# Mutating a nanobody against Arabidopsis RRP4

The target is exosome complex component RRP4 homolog (RRP4) from Arabidopsis thaliana.

Target sequence: MVMRKLQLPLSQTQKVRFERAIERLQSLSSSANSDASVIVTDSIPVNHDDAFLKGHGTSEVDGELLATVCGVVERVDKLVYVRTLRARYKPEVGDIVVGRVIEVAQKRWRVELNFNQDGVLMLSSMNMPDGIQRRRTSVDELNMRNIFVEHDVVCAEVRNFQHDGSLQLQARSQKYGKLEKGQLLKVDPYLVKRSKHHFHYVESLGIDLIIGCNGFIWVGEHVEVRDPMAIDDQKDEEMISSSSTGKEQSHIPLETRQTICRIGNAIRVLSNLGFTVTLEVIMETVNLSNSKNIDIHDMLGSEFHVVVAENEAERRRTKRKK

Starting nanobody, numbered sequentially along the chain: QVQLVESGGGLVQAGGSLRLSCAASGRTFSFYGMAWFRRAPGKEREFVAAISDSGFYTYYTDSVKGRFTISRDHAKNTVSLQMNSLRPEDTAVYYCAAQAYWLYSFSDYDSWGQGTRVTVSA

Predicted structure:
């Protein structure tokens, strides 16, 4: 299923290994943890000796339970249903999101978030580089390209829904704003769980990881973010000035670029396999690539996908016994 | 490292078109952001166009927007610059450049080709 979508060539032995890993993952699924993705007409495994209830997105044909929509099979007690995969983000107020600027408009930026409509970040809904609260002026409108331009990657928070259904964003904390010196990865939003921690600092590697609720993930070189509650005024001025000027030389060491790329490839592999993307699982996948001596350039290949699937099956088996 | 070989330069009349190609050696082409730079006689090397590692993002210097198109072919490991409506000021040596492990940045290029000459006659 997943490997057909990816169009990855598998050797005979890789096919057997992958099928075995997928079978193990399926056998380890529980009603609370069903991760099984299906497409229309896929067979949904059920024990016909046990009573079950057919829910949304299922139909019984010739004694087999079949999916009638694309999605993830979920099992709650006796109920078996398919929760539809959403190719697009389903927003909630307060969500931390990562997006890409697609338009600089009058008094606002439009931001791609994988939503039905774009996100809108108003000039008035962000901290100005100097921190001054002031009514918007024609000068401020002319200087908007000094803040964000098309293709810039930004981190923001969902504030509200506008009357036309577009998503209002805000960026009024130092942890929000432009993201530089990194990679933007896009995974299906259902692979990301909402949690209390979407900003991660991997101190041993000097890397920031921002897991947006919309499935957009940023991996980049660590940037010091000043806590407003802990600000020394003199240091604050220096940091704001440096950030706001955008004149910092982009001299990322090759080793750091390689690390970012390896983390990004781990996320891509997890996404391709349909696994939930968390810091723990990402870092385990990175460590797996290193322990198997898999070069960054080979991580998107068939062997590493099989290795990751095998590892996830074993990881879930071990955790289930605990 | 990647090795880069440009081709497709030559002499063309103003208003004409030319397509430059850059062949990249190595299995890691898909990890490289690619760019074209040019050096006119007596001038500093200047940025012309860039394309992200995936090919999804492209950027152009203002003087070539709407006339030049950068593209890449992952199967052939090439990047191309289609140059239309050429002007005499486009006369330069054009260089292909590559940035390993592209990070939303067009400022650091690790590898450079030897260049291909483009001459646009009035």
């Amino acid at each position: 299923m997943v490997m057909r979508k990816l169009q990855l060539p598998l050797s005979q032995t890789q096919k057997v290994r992958f099928e075995r890993a997928i079978e193990r993952l399926q056998s380890l699924s529980s009603s609370a943890n069903s991760d099984a993705s299906v497409i229309v007409t896929d067979s949904i495994p059920v024990n016909h000796d046990d009573a079950f209830l057919k829910g949304h997105g299922t139909s019984e044909v010739d004694g087999e339970l079949l999916a009638t929509v694309c999605g993830v099979v979920e099992r709650v007690d006796k109920l078996v249903y398919v929760r539809t995969l959403r190719a697009r983000y389903k927003p909630e107020v307060g969500d931390i999101v990562v997006g890409r600027v697609i338009e600089v408009a009058q008094k606002r930026w439009r931001v791609e978030l994988n939503f039905n409509q774009d996100g809108v970040l108003m000039l008035s809904s962000m901290n100005m580089p100097d921190g001054i609260q002031r009514r918007r002026t024609s000068v401020d409108e002319l200087n908007m390209r000094n803040i964000f331009v098309e293709h810039d990657v930004v981190c923001a928070e969902v504030r509200n829904f506008q009357h036309d259904g577009s998503l209002q964003l805000q960026a009024r904390s130092q942890k929000y704003g432009k993201l530089e010196k990194g990679q933007l990865l896009k995974v299906d939003p259902y692979l990301v769980k909402r949690s209390k921690h979407h900003f991660h600092y991997v101190e041993s590697l000097g890397i920031d990881l921002i897991i947006g609720c919309n499935g957009f993930i940023w991996v980049g070189e660590h940037v010091e973010v000043r806590d407003p509650m802990a600000i020394d005024d003199q240091k604050d001025e220096e940091m704001i000035s440096s950030s706001s000027t955008g004149k910092e030389q982009s001299h990322i060491p090759l080793e750091t670029r390689q690390t970012i790329c390896r983390i990004g490839n781990a996320i891509r592999v997890l996404s391709n396999l349909g696994f939930t993307v968390t810091l723990e699982v990402i870092m385990e996948t990175v460590n797996l690539s290193n322990s198997k001596n898999i070069d960054i350039h080979d991580m998107l290949g068939s062997e590493f996908h099989v290795v990751v699937a095998e590892n996830e099956a074993e990881r879930r088996r071990t955790k289930r016994k605990k | 490292q990647v090795q880069l070989v440009e081709s497709g330069g030559g002499l063309v009349q103003a208003g004409g078109s030319l397509r430059l190609s850059c062949a990249a050696s190595g299995r890691t082409f898909s990890f490289y952001g690619m760019a074209w730079f040019r050096r006119a006689p007596g001038k500093e090397r200047e940025f012309v166009a860039a394309i992200s590692d995936s090919g999804f993002y492209t950027y152009y210097t203002d003087s070539v927007k709407g006339r030049f198109t950068i593209s890449r072919d992952h199967a052939k490991n090439t990047v191309s610059l289609q140059m239309n409506s050429l002007r005499p000021e486009d006369t330069a040596v054009y260089y292909c450049a590559a940035q390993a492990y592209w990070l939303y940045s067009f400022s650091d290029y690790d590898s450079w080709g030897q260049g291909t000459r483009v001459t646009v006659s009035a």

All structures and outcomes here are computed rather than measured, with each mutation judged by how a structure prediction rates the interface.

## Variant 1: F31H

F31H, in CDR1, scores level with the baseline, which for now is the starting nanobody. The binder's Phe31 rests against the target's Cys261, Ile296 and His297. With the smaller, more polar histidine there is no reliable predicted pose, so contacts cannot explain the tie. Phe31 stays.

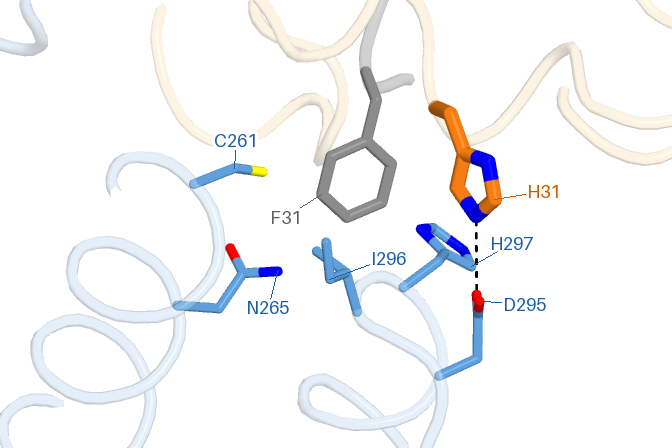
F31H, with the old side chain in gray, the new one in orange and target residues, including Cys261, Ile296 and His297, in blue. Dashes in these pictures mark polar contacts in a single prediction; the text goes by what most predictions agree on, which may be fewer bonds.

## Variant 2: F31Y

At the same position, F31Y scores above the baseline. Tyrosine keeps the phenylalanine's contacts and adds hydrogen bonds to the target's Asn265 and the backbone of Ile296. The gain plausibly comes from a hydroxyl that finds polar partners while the ring stays packed, even though the binder's Tyr59 loses contact with the target's His151. F31Y is carried forward.

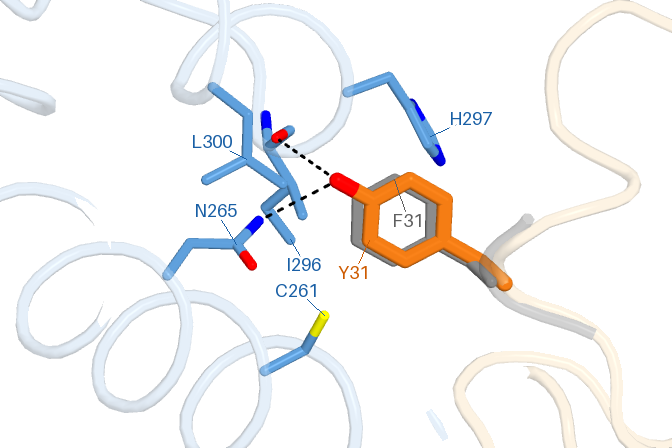
F31Y beside the target's Cys261, Asn265, Ile296 and His297.

## Variant 3: D108W

The CDR3 mutation D108W leaves the score about where it was. The binder's Asp108 touches the target's His251, while tryptophan also reaches Ser250 and Arg257 and hydrogen-bonds to Ser250. Meanwhile CDR1 trades contacts: Arg27 loses a salt bridge to the target's Asp295, and Tyr31 takes up Asp295 in place of Cys261 and Asn265. Gains in one loop may cancel losses in another, so it pays to inspect the whole interface. Asp108 is retained.

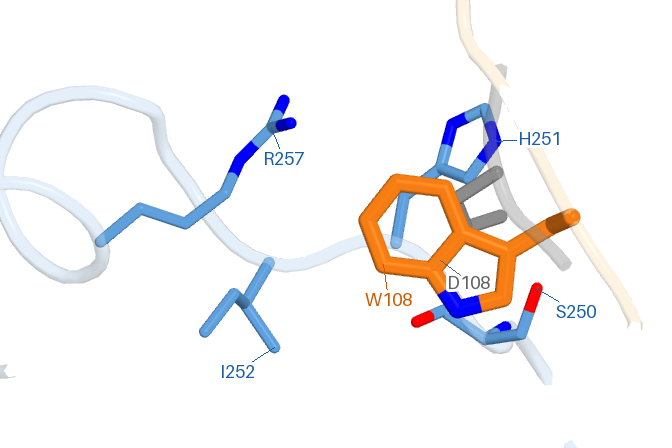
D108W with the target's Ser250, His251, Ile252 and Arg257.

## Variant 4: Y57Q

With Y57Q in CDR2, the design scores far below the baseline. The binder's Tyr57 lies against the target's Arg100 and His151, both of which have flat groups that suit an aromatic neighbor. A flexible glutamine probably cannot replace that surface, though its placement is too uncertain to confirm this. The mutation is dropped.

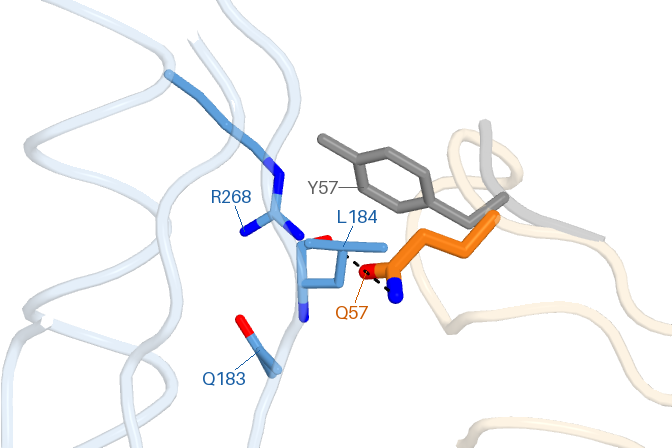
Y57Q, with the old binder laid onto the new pose, near the target's Gln183, Leu184 and Arg268.

## Variant 5: F106D

F106D, in CDR3, scores far below the baseline. The binder's Phe106 has no consistent target contact, and the variant yields no dependable pose, so contacts leave the drop unexplained. The ring may support the loop's shape, or a negative charge may be costly here. The baseline is unchanged.

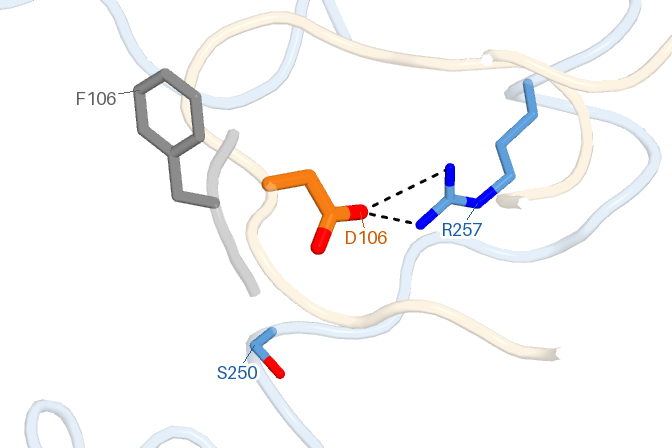
F106D near the target's Ser250 and Arg257.

## Variant 6: F106Y

F106Y, at the same site, scores far above the baseline. Where phenylalanine had no steady partner, tyrosine settles against the target's Lys181, His251, Ile252 and Arg257, hydrogen-bonding to His251 and the backbone of Ile252. The hydroxyl is the only chemical difference, and it likely anchors the ring against this target loop.

Elsewhere, the binder's Tyr59 regains the target's His151. Backbone pairing shifts too: the binder's Tyr104 gains a hydrogen bond to the target's Lys181, while its neighbor Leu103 loses one to the target's Gly182. The framework's Lys65 also comes near the target's like-charged Arg145. F106Y joins F31Y in the baseline.

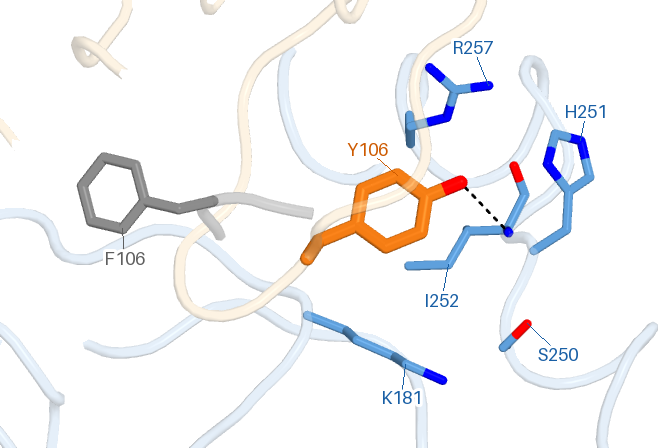
F106Y, with the old binder laid onto the new pose, among the target's Lys181, His251, Ile252 and Arg257.

## Variant 7: Y106I

Changing that tyrosine with Y106I puts the score far below the baseline. The prediction offers no trustworthy arrangement to inspect, but isoleucine lacks both the flat ring and the hydroxyl available for bonding to the target's His251 and Ile252. Taken with phenylalanine and aspartate, this suggests that neither hydrophobic bulk nor polarity alone matches tyrosine. Tyr106 remains.

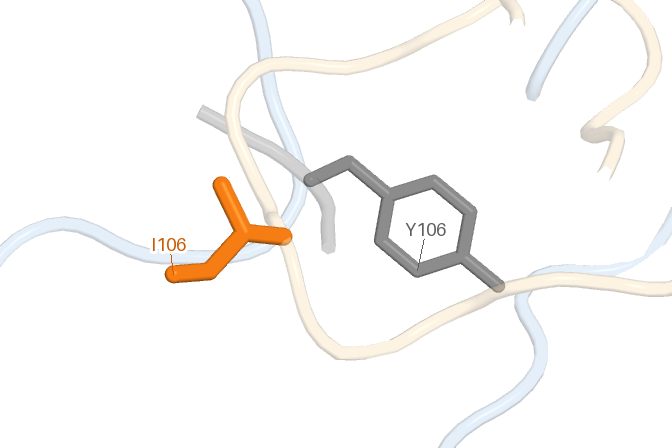
Y106I, with the old binder laid onto the new pose and no target residue close enough to draw.

## Variant 8: D110Y

The variant carrying D110Y, late in CDR3, scores far below the baseline. The binder's Asp110 forms a salt bridge with the target's Arg257, a helix residue that much of CDR3 gathers around. Neutral tyrosine cannot supply that charge pairing, which is a likely cause, although the variant's pose is unresolved. Asp110 is kept.

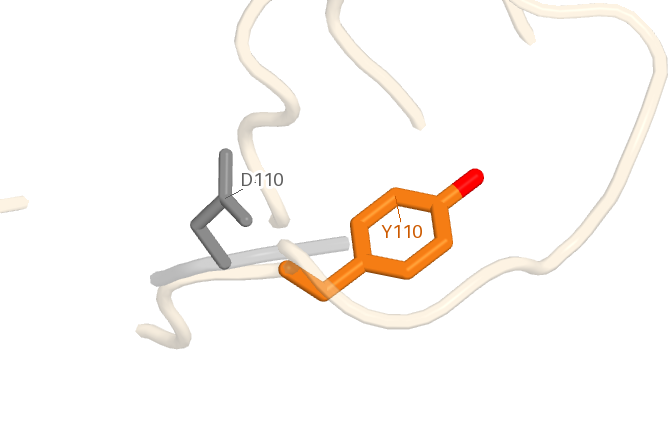
D110Y, with the old binder overlaid on the new pose and no target residue near enough to show.

## Variant 9: L103W and D110R

Together, the CDR3 mutations L103W and D110R score far below the baseline. The binder's Leu103 fits among the target's Lys181, Gly182, Arg257 and Ile260, where tryptophan may be too large. Arginine at binder position 110 would replace the salt bridge to Arg257 with a pair of like charges. Either could do harm, and with no reliable pose the blame cannot be divided. Neither is adopted.

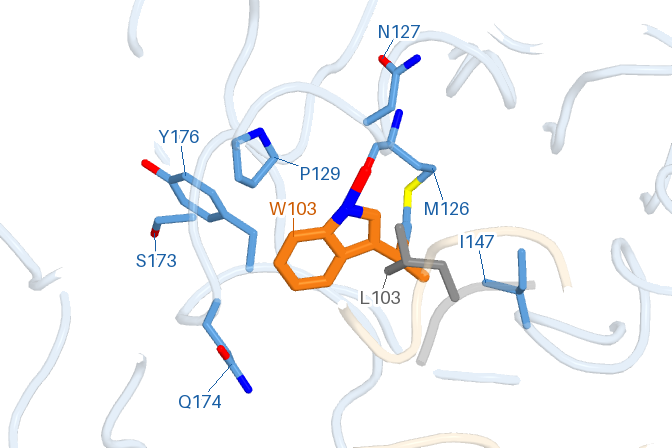
L103W, with the old binder laid onto the new pose, near the target's Met126, Asn127, Gln174 and Tyr176.

## Variant 10: Y104F and S105G

The pair Y104F and S105G, also in CDR3, scores above the baseline. Like the tyrosine before it, the binder's Phe104 sits against the target's Val153, Gln183, Leu184 and Trp218, with backbone hydrogen bonds to Lys181 and Gly182. The binder's Ser105 leaned on the target's Glu180, whereas glycine only grazes Glu180 and Lys181. Elsewhere, the binder's Tyr57 loses a hydrogen bond to the target's Arg100, and its Tyr106 loses contact with the target's Lys181.

These contacts do not explain the gain. The largely hydrophobic patch may prefer a ring without a hydroxyl, or glycine may ease the loop's turn, but neither mutation is tested alone. Both enter the baseline.

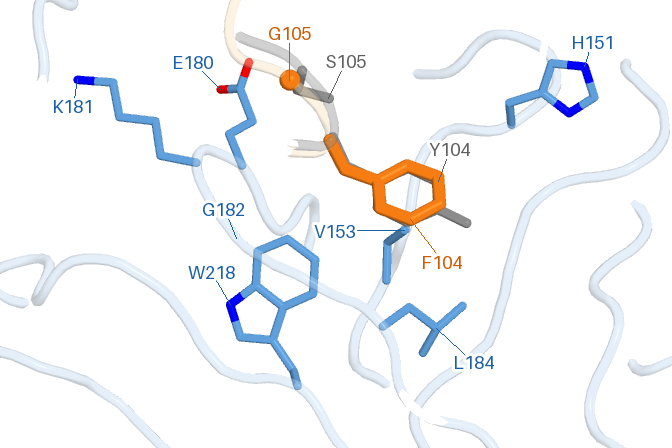
Y104F and S105G with the target's Val153, Glu180, Lys181, Leu184 and Trp218.

## Variant 11: Y31L

Back in CDR1, Y31L scores below the baseline. In the current baseline, the binder's Tyr31 lies against the target's Cys261 and His297, although its earlier hydrogen bonds no longer appear. Leucine only brushes these residues and Ile296. The binder's Thr28 and Tyr101 also lose the target's His297, and new hydrogen bonds from the binder's Ser30 and Tyr101 apparently do not compensate. Since histidine tied with phenylalanine and tyrosine scored above it, a flat ring may matter more here than hydrophobicity alone. Tyr31 stays.

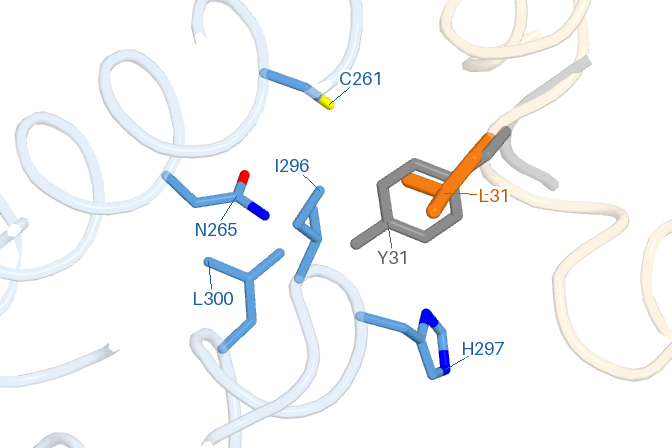
Y31L beside the target's Cys261, Ile296 and His297.

## Variant 12: L103H and G105S

Combining L103H and G105S in CDR3 sends the score far below the baseline. The complex cannot be placed with confidence. Histidine puts a rigid, polar ring where the binder's Leu103 met the target's Ile260, Arg257, Lys181 and Gly182. Serine at binder position 105 was present in earlier baselines, which makes L103H the likelier cause, but this variant does not isolate it. Both mutations are discarded.

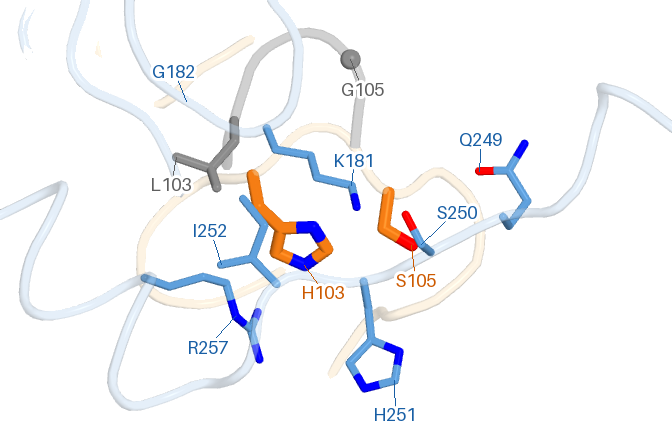
L103H and G105S near the target's Lys181, Gly182, Ile252 and Arg257.

## Variant 13: Y101L

With Y101L in CDR3, the score falls below the baseline. The binder's Tyr101 spans two helical stretches of the target, touching Leu254, Arg257, Gln258 and Cys261 on one and Ile296 and His297 on the other. Leucine keeps the middle of this footprint but loses Leu254 and His297, including a hydrogen bond to the latter. Its shorter reach and missing hydroxyl probably account for the decline. Tyr101 is retained.

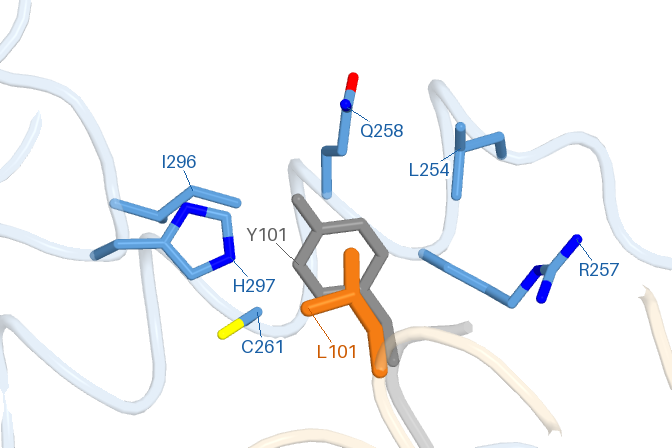
Y101L among the target's Leu254, Arg257, Gln258, Cys261, Ile296 and His297.

## Variant 14: Y59T

Y59T, in CDR2, scores slightly below the baseline. The binder's Tyr59 touches the target's His151, while the shorter threonine finds no lasting partner. The binder's Tyr101 and Phe104 also lose some packing, and Tyr106 regains some. The small cost fits a peripheral contact, one that has already come and gone in earlier variants. Tyr59 is kept.

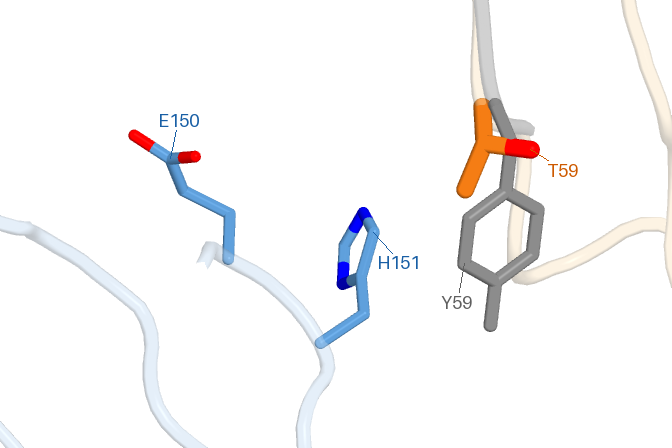
Y59T next to the target's Glu150 and His151.

## The final design: F31Y, Y104F, S105G and F106Y

The best design is variant 10, which scores far above the starting nanobody and has a confidently predicted interface.

Final sequence: QVQLVESGGGLVQAGGSLRLSCAASGRTFSYYGMAWFRRAPGKEREFVAAISDSGFYTYYTDSVKGRFTISRDHAKNTVSLQMNSLRPEDTAVYYCAAQAYWLFGYSDYDSWGQGTRVTVSA

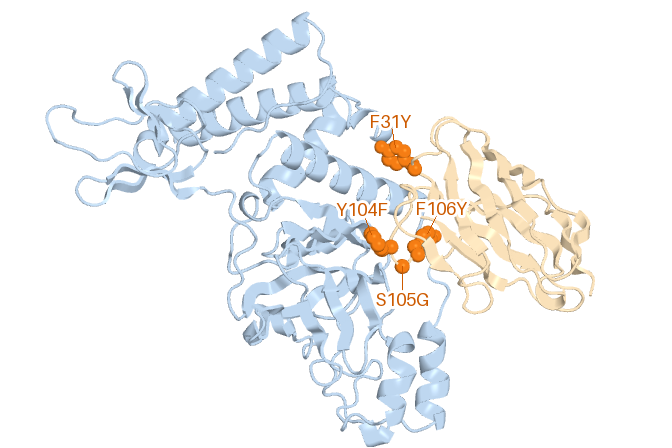
The whole final complex, with the target in pale blue, the binder in pale orange and side chains that differ from the start as orange spheres.

## What RRP4 wants from a binder

The predictions favor an interface carried by CDR3 and organized around the target's Arg257. That arginine pairs with the binder's Asp110, hydrogen-bonds to the backbone of Ala100, and is flanked by Tyr101, Leu103 and Tyr106. Position 110 therefore appears to need a negative charge. Positions 101 and 106 do best with tyrosine, which can both pack and hydrogen-bond. Leucine seems to suit 103, though its replacements were tested only alongside other mutations. Phenylalanine at 104, together with glycine at 105, is favored over the target's Val153, Leu184 and Trp218 patch.

Outside CDR3, the predictions favor tyrosine at binder position 31, against the target's Cys261 and His297, and at 57, against its Arg100 and His151. Tyrosine at 59 helps more modestly.

For predicted binding, avoid replacing these tyrosines with nonaromatic side chains or removing the charge at 110, and be cautious with bulky or polar rings at 103. Extra bulk at 108 brings no predicted benefit. The clearest computed gains come from keeping a ring and adding a hydroxyl where the target offers it a polar partner.